An exposed tyrosine, next to a tryptophan on a helix rich in glutamates, marks the site this nanobody (VHH) is modelled against. The target is a THUMP domain-containing protein from a Thermoproteota archaeon.

Target: MKTEKGILITTFRGREDDCAEEAWYIFSEIGYTDFWPEKIGMPGIVILKVSFDPIKAVEDLIKYAKDKVWGIRYILKAIPLEIITETDYEKISNAVEVLANKIEENKTYRISVTNRGSSLSSRTIIEKSAEKINRKVDLKNFDYEVIIEILGNISGISILKREQVFSLHKIREQAIKEISGQE

Starting nanobody: QVKLEESGGGSVQAGGSLRLSCAASGHIPSNAVIGWFRQVPGKEREGVARILRSVGNAWYADSVRDRFTISQDNAKNTVYLQMNSLKLEDTAIYYCTLAEGLGSLRPSPDNVWGQGTQVTVSS

Predicted structure:
């Protein structure tokens, strides 16, 4: 079964080219090859199409950034997309079903939907996705987050732990706290 | 001190090809990013193509991605830009540049810059 994978990267409006080049440099320096940036006509959004494990790549980006946080200028957030599919109720819920067994029997989850540029109902997406997951919901203390990113006519789906999303802001906050906490 | 010597510019009709060369002399850092920016008079320099010396991975601006190919010959400390299917909008001064790390992604006075070579595409 052929499945498209990627990384959703956010940046400043009008800086999509700079962000894509920054992503190219960083992932190349880490050792990744065979990835292509794709601009989808949404300001501040770059999709990096990848053949490799996007979760591992984002974990490596987080590790890279801890040593070089002040040199990163354009990548603000990076979210692994384990499955990229057409924006459609059935295709989204099928992608969730494919990934659902990642959640161990005794673990909990929540669903997060970000809807950019589609007429689909986020509530309906949540309901259909929850039907595919035979695990307990915990909105506050979840072990996993089912992330559904609707990006016009394509959607990205991942089931992630909290530590598997890159946030430049959070990494910078932690770096500042470590300097201040030394007081 | 690193120096860059560009060659291969000139005039060509639309649809034609040119090959630019950028020969580097001196000590070249292993983490160097070498490539080209271009500038139309009265506008800011824009990135065209870059190569990370240590791994050989290439980056291309969207406008040139399917038409230009950057490559390197590290034994000669030379980077090449093969420009195919040239369009009128490719007319510009092409500057070779060398810089290190993340700081290399934007034009900077701290980069090593070549003298620039004119590429002119006519109909």

All structures and binding changes here are computed predictions, not measurements. Mutations are always in the nanobody, numbered sequentially rather than by an antibody scheme.

## Design 1: Gly101Leu/Leu102Ser

In CDR3, Gly101 grazes target Tyr25, while Leu102 rests against Tyr25, Ile26 and Gly71. Mutating both puts the design far behind the start in the prediction. No reliable pose emerges, so crowding at 101 and lost hydrophobic contact at 102 are only possible explanations.

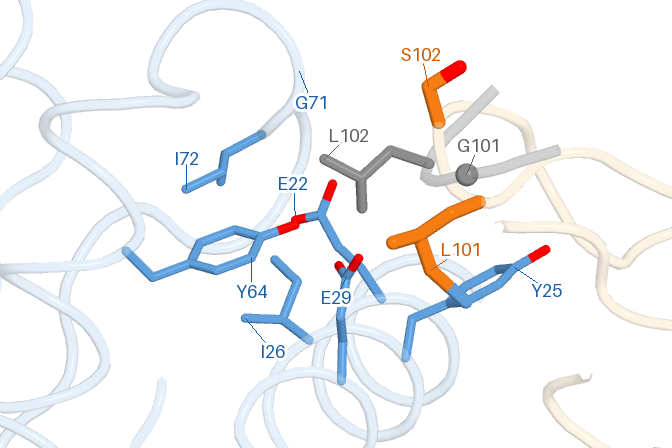
Gly101Leu/Leu102Ser near target Tyr25, Ile26 and Gly71, with old side chains gray, new ones orange and target residues blue. Only one of the repeated predictions is pictured each time, with dashes for its possible hydrogen bonds; some don't hold up in repeat predictions, and the text doesn't count them.

## Design 2: Ala99Gly

Ala99 in CDR3 has no stable contact with the target. Removing its methyl group is predicted to improve binding, making this the running best. Glycine makes no contact either, and binder Leu52 stops touching target Tyr25, so contacts don't explain the gain. The loop may simply settle more easily.

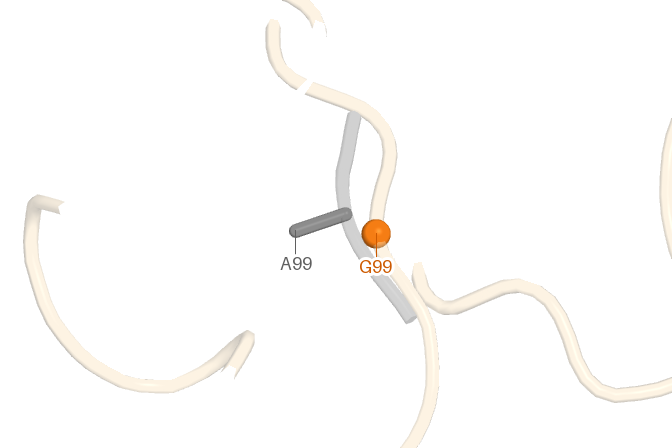
Ala99Gly, with no target residue close enough to show.

## Design 3: Leu102Val

Leu102 now lies against target Tyr25, Ile26, Gly71 and Ile72. With valine, the modelled interaction gets weaker. Only the Tyr25 contact survives at this position, and binder Asp62 loses its salt bridge to target Lys39. Valine is still hydrophobic, but probably too short to fill the patch.

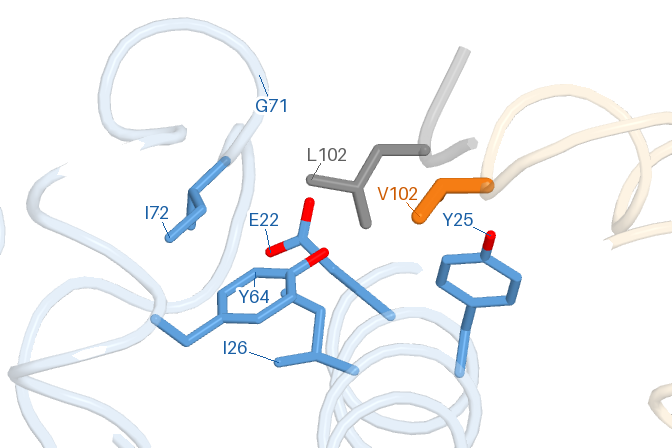
Leu102Val beside target Tyr25, Ile26, Gly71 and Ile72.

## Design 4: Asn31Tyr

Asn31 in CDR1 only brushes target Glu29. The tyrosine variant ranks far lower than the running best and cannot be placed with confidence. Perhaps this edge of the interface lacks room for a ring.

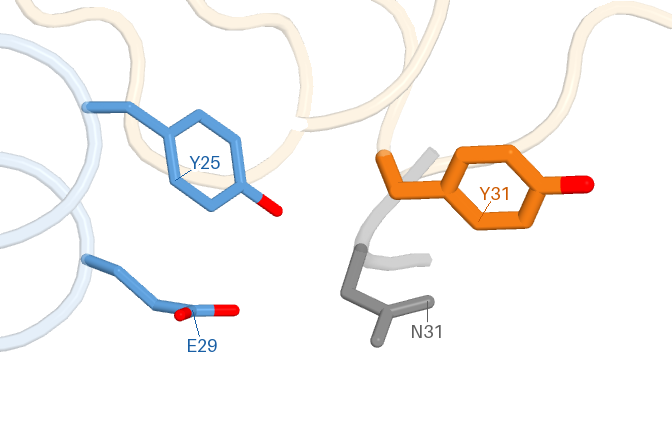
Asn31Tyr near target Tyr25 and Glu29.

## Design 5: Val33Phe/Gly101Met/Leu105Tyr

All three original residues meet target Tyr25: Val33 in CDR1 by packing, Gly101 now by a backbone hydrogen bond, and Leu105 in CDR3 while also touching Glu21. Enlarging them together is predicted to impair binding severely. There is no dependable pose. Overfilling the space around Tyr25 is plausible, but no single mutation can be blamed.

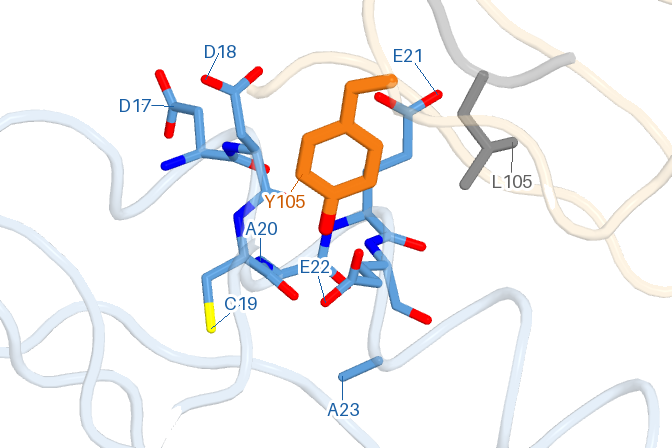
Leu105Tyr laid onto the earlier pose, near target Asp17, Glu21 and Glu22.

## Design 6: Ile34Met/Gly99Ala/Ser104Gly

Neither Ile34 in CDR1 nor the two CDR3 residues steadily touch the target. This combination comes out behind in the prediction. The replacements make no steady contacts either, yet binder Leu102 loses target Ile26 and Gly71, suggesting altered loop shape. Undoing Ala99Gly may contribute.

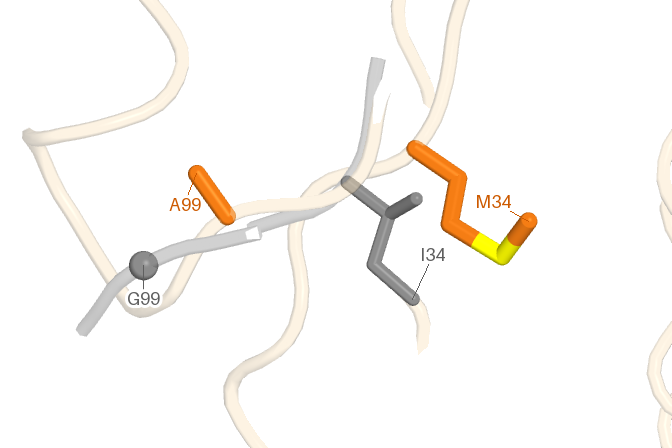
Ile34Met and Gly99Ala, with no target residue near enough to draw.

## Design 7: Asn57Asp/Gly101Asn/Leu102Arg

Asn57 in CDR2 hydrogen-bonds to target Ser28 and the backbone of Tyr32, while binder Gly101 and Leu102 engage target Tyr25. The modelled interaction gets much weaker, and no trustworthy pose remains. Any of the three could be responsible: aspartate lacks asparagine's donor group, position 101 gains bulk, and arginine brings charge to a largely nonpolar patch.

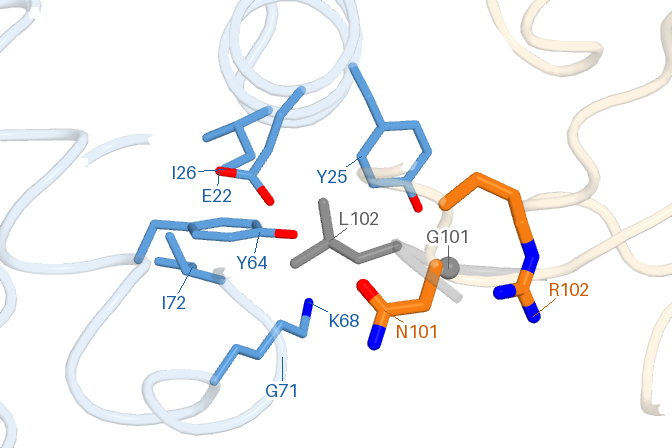
Gly101Asn and Leu102Arg laid onto the earlier pose, near target Tyr25, Ile26 and Ile72.

## Design 8: Gly101Ala/Leu105Ile

Gly101 bonds through its backbone to target Tyr25, and Leu105 leans on Glu21 and Tyr25. The pair of mutations ranks far lower, and the pose shifts. Ala101 touches Tyr25 without the hydrogen bond, while Ile105 leaves Tyr25 and gains a backbone bond to Glu21. Either the added methyl or isoleucine's branching near the backbone could disturb the fit.

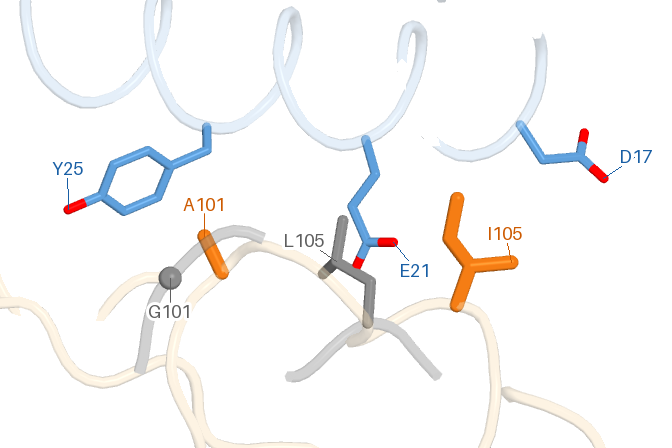
Gly101Ala/Leu105Ile near target Asp17, Glu21 and Tyr25, with the old binder laid onto the new pose.

## Design 9: Leu52Phe/Gly103Ser

Leu52 in CDR2 sits against target Trp24, Ser28 and Glu29, whereas Gly103 in CDR3 has no steady partner. Together the mutations are predicted to strengthen binding, and both join the running best. Phe52 keeps leucine's partners and adds Tyr25, while Ser103 stays uninvolved. A broader ring probably suits the target's aromatic pair, although its effect isn't isolated.

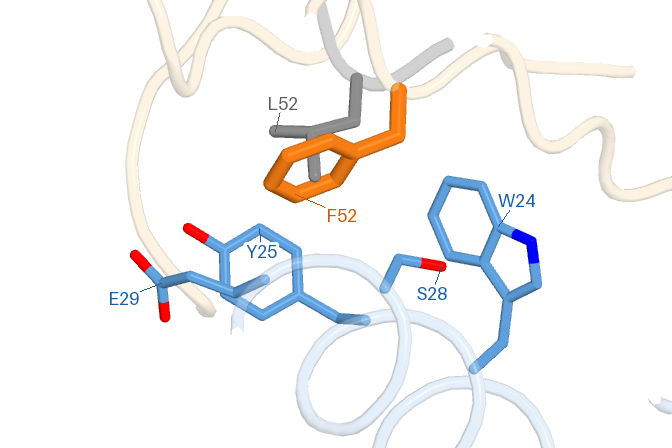
Leu52Phe against target Trp24, Tyr25, Ser28 and Glu29.

## Design 10: Arg50Ser

Arg50 in CDR2 forms a salt bridge with target Glu21 and lies against Trp24. Serine is predicted to weaken binding greatly. It loses the bridge and hardly reaches Trp24, and binder Trp59 also loses contact with Glu21. The position seems to need length, positive charge or both.

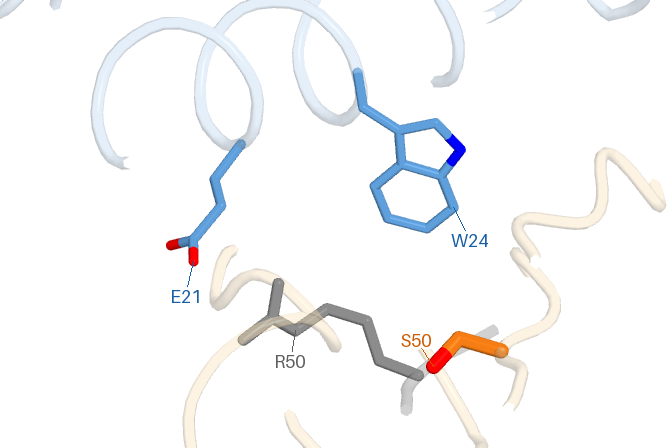
Arg50Ser beside target Glu21 and Trp24.

## Design 11: Gly101Tyr

Here Gly101, with its backbone bond to target Tyr25, changes alone. The design falls far behind in the prediction. Tyr101 packs against target Glu22 and Tyr25, but the hydrogen bond disappears and binder Leu102 loses Tyr25. The new packing apparently cannot replace the close approach that glycine allows.

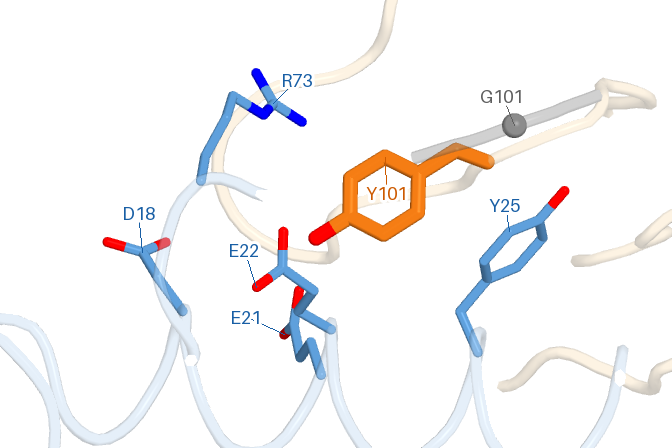
Gly101Tyr near target Glu22 and Tyr25, with the old binder laid onto the new pose.

## Design 12: Val55Thr

Val55 in CDR2 touches target Ser28. Swapping one methyl for a hydroxyl makes the modelled interaction stronger, and the mutation is kept. Thr55 contacts target Gly31 and Thr33 instead, while binder Asn57 packs against Ser28. A small polar residue may suit this target loop better, though no new hydrogen bond appears.

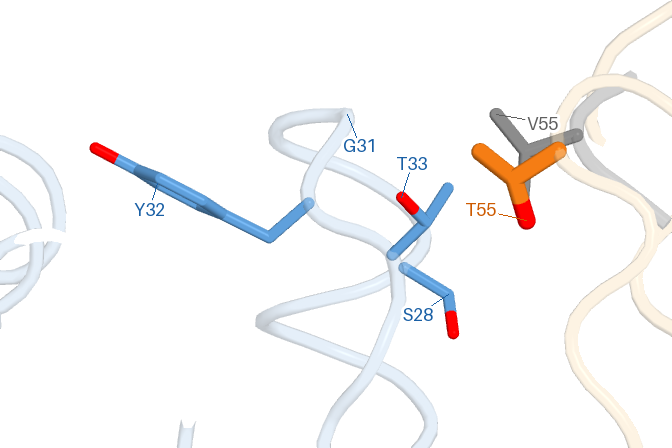
Val55Thr near target Ser28, Gly31 and Thr33.

## Design 13: Arg50Lys/Ala58Gly/Ser104Ala

Arg50 engages target Glu21 and Trp24, Ala58 in CDR2 bonds through its backbone to Trp24, and Ser104 has no steady contact. This design comes out ahead in the prediction and becomes the running best. Lys50 preserves the salt bridge and packing, Gly58 keeps the hydrogen bond, and Ala104 gains no partner. Lysine evidently can stand in for arginine, but the contacts leave the gain unexplained.

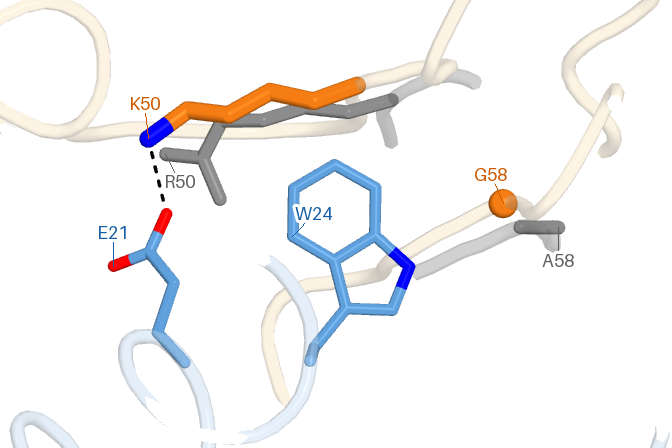
Arg50Lys and Ala58Gly beside target Glu21 and Trp24.

## Design 14: Phe52Leu/Gly58Ala

Phe52 spans target Trp24, Tyr25, Ser28 and Glu29, and Gly58 bonds to Trp24. With both starting residues restored, the design ranks lower. Ala58 keeps the bond, but Leu52 reaches neither aromatic ring, and binder Val33 and Lys50 also lose Trp24. Poorer coverage of the rings is a likely cause, to which either reversion could contribute.

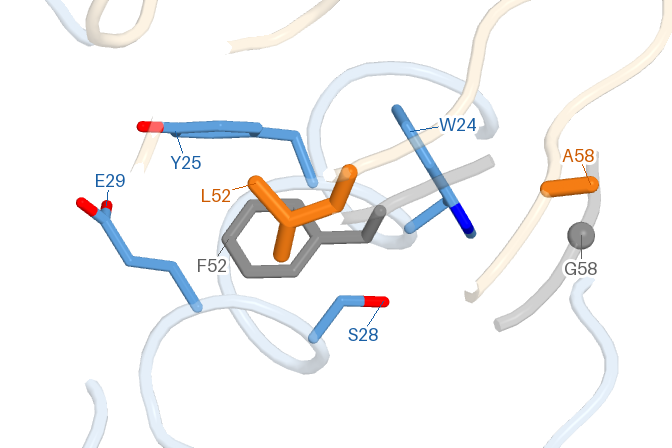
Phe52Leu/Gly58Ala near target Trp24, Tyr25, Ser28 and Glu29.

## Design 15: Gly101Lys

A flexible, positive side chain replaces the glycine bonded to target Tyr25. Predicted binding weakens sharply. Lys101 touches Tyr25 but loses the backbone bond and finds no salt bridge, so the acidic helix apparently offers no compensation here.

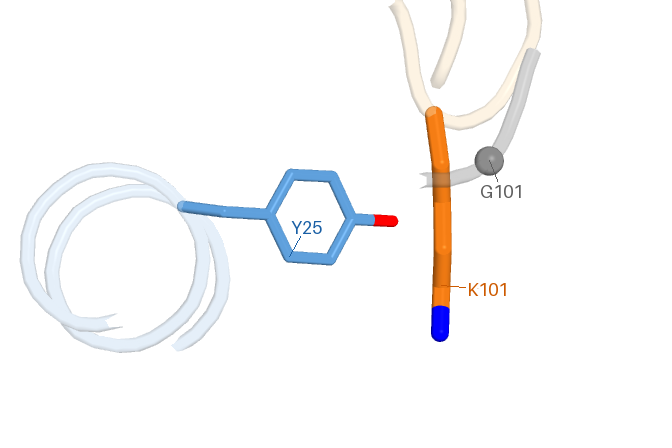
Gly101Lys beside target Tyr25, with the old binder laid onto the new pose.

## Design 16: Gly101Arg

The same glycine, hydrogen-bonded to target Tyr25, becomes arginine, whose flat end can stack on rings. The result ranks far below the running best. Arg101 contacts Tyr25 without the backbone bond, binder Leu102 loses Tyr25, and binder Asn57 loses its bond to target Tyr32. Again, a side chain here seems to displace the loop.

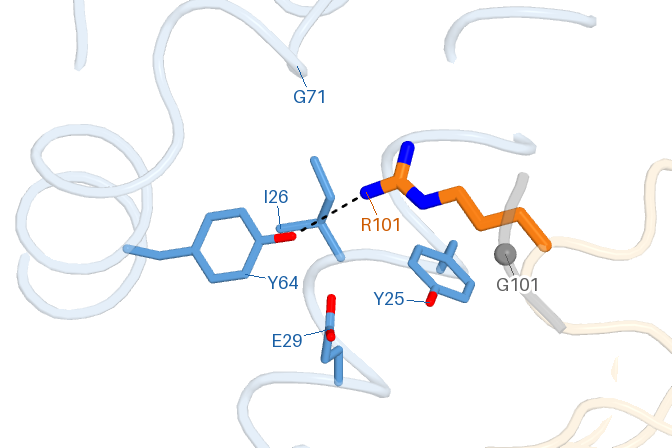
Gly101Arg near target Tyr25, Ile26 and Glu29, with the old binder laid onto the new pose.

## The overall best

Design 13 is the best, ranking far higher than the start with a confidently predicted interface. It carries Arg50Lys/Leu52Phe/Val55Thr/Ala58Gly/Ala99Gly/Gly103Ser/Ser104Ala.

Final nanobody: QVKLEESGGGSVQAGGSLRLSCAASGHIPSNAVIGWFRQVPGKEREGVAKIFRSTGNGWYADSVRDRFTISQDNAKNTVYLQMNSLKLEDTAIYYCTLGEGLSALRPSPDNVWGQGTQVTVSS

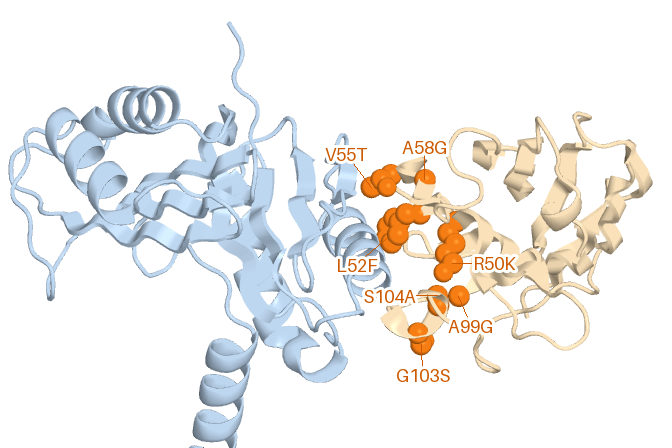
The final complex, with the target pale blue, the binder pale orange and side chains that differ from the start as orange spheres.

## What this target wants

The predictions favor a binder that closely surrounds target Trp24 and Tyr25, using Val33, Phe52, Trp59, Leu102 and Leu105 for packing, and the backbones of 58 and 101 for hydrogen bonds. They favor a long, positive side chain at 50 to pair with target Glu21, and leucine's reach at 102 toward target Ile26 and Ile72. At the target loop from Gly31 to Thr33, binder Asn57 supplies a hydrogen bond, and threonine is preferred to valine at 55. Glycine at 99 appears to help indirectly.

The clearest preference is for glycine at 101: every design replacing it ranks far lower, including those that change nothing else. The predictions also argue against serine at 50, valine at 102 and a bulky tyrosine at 31.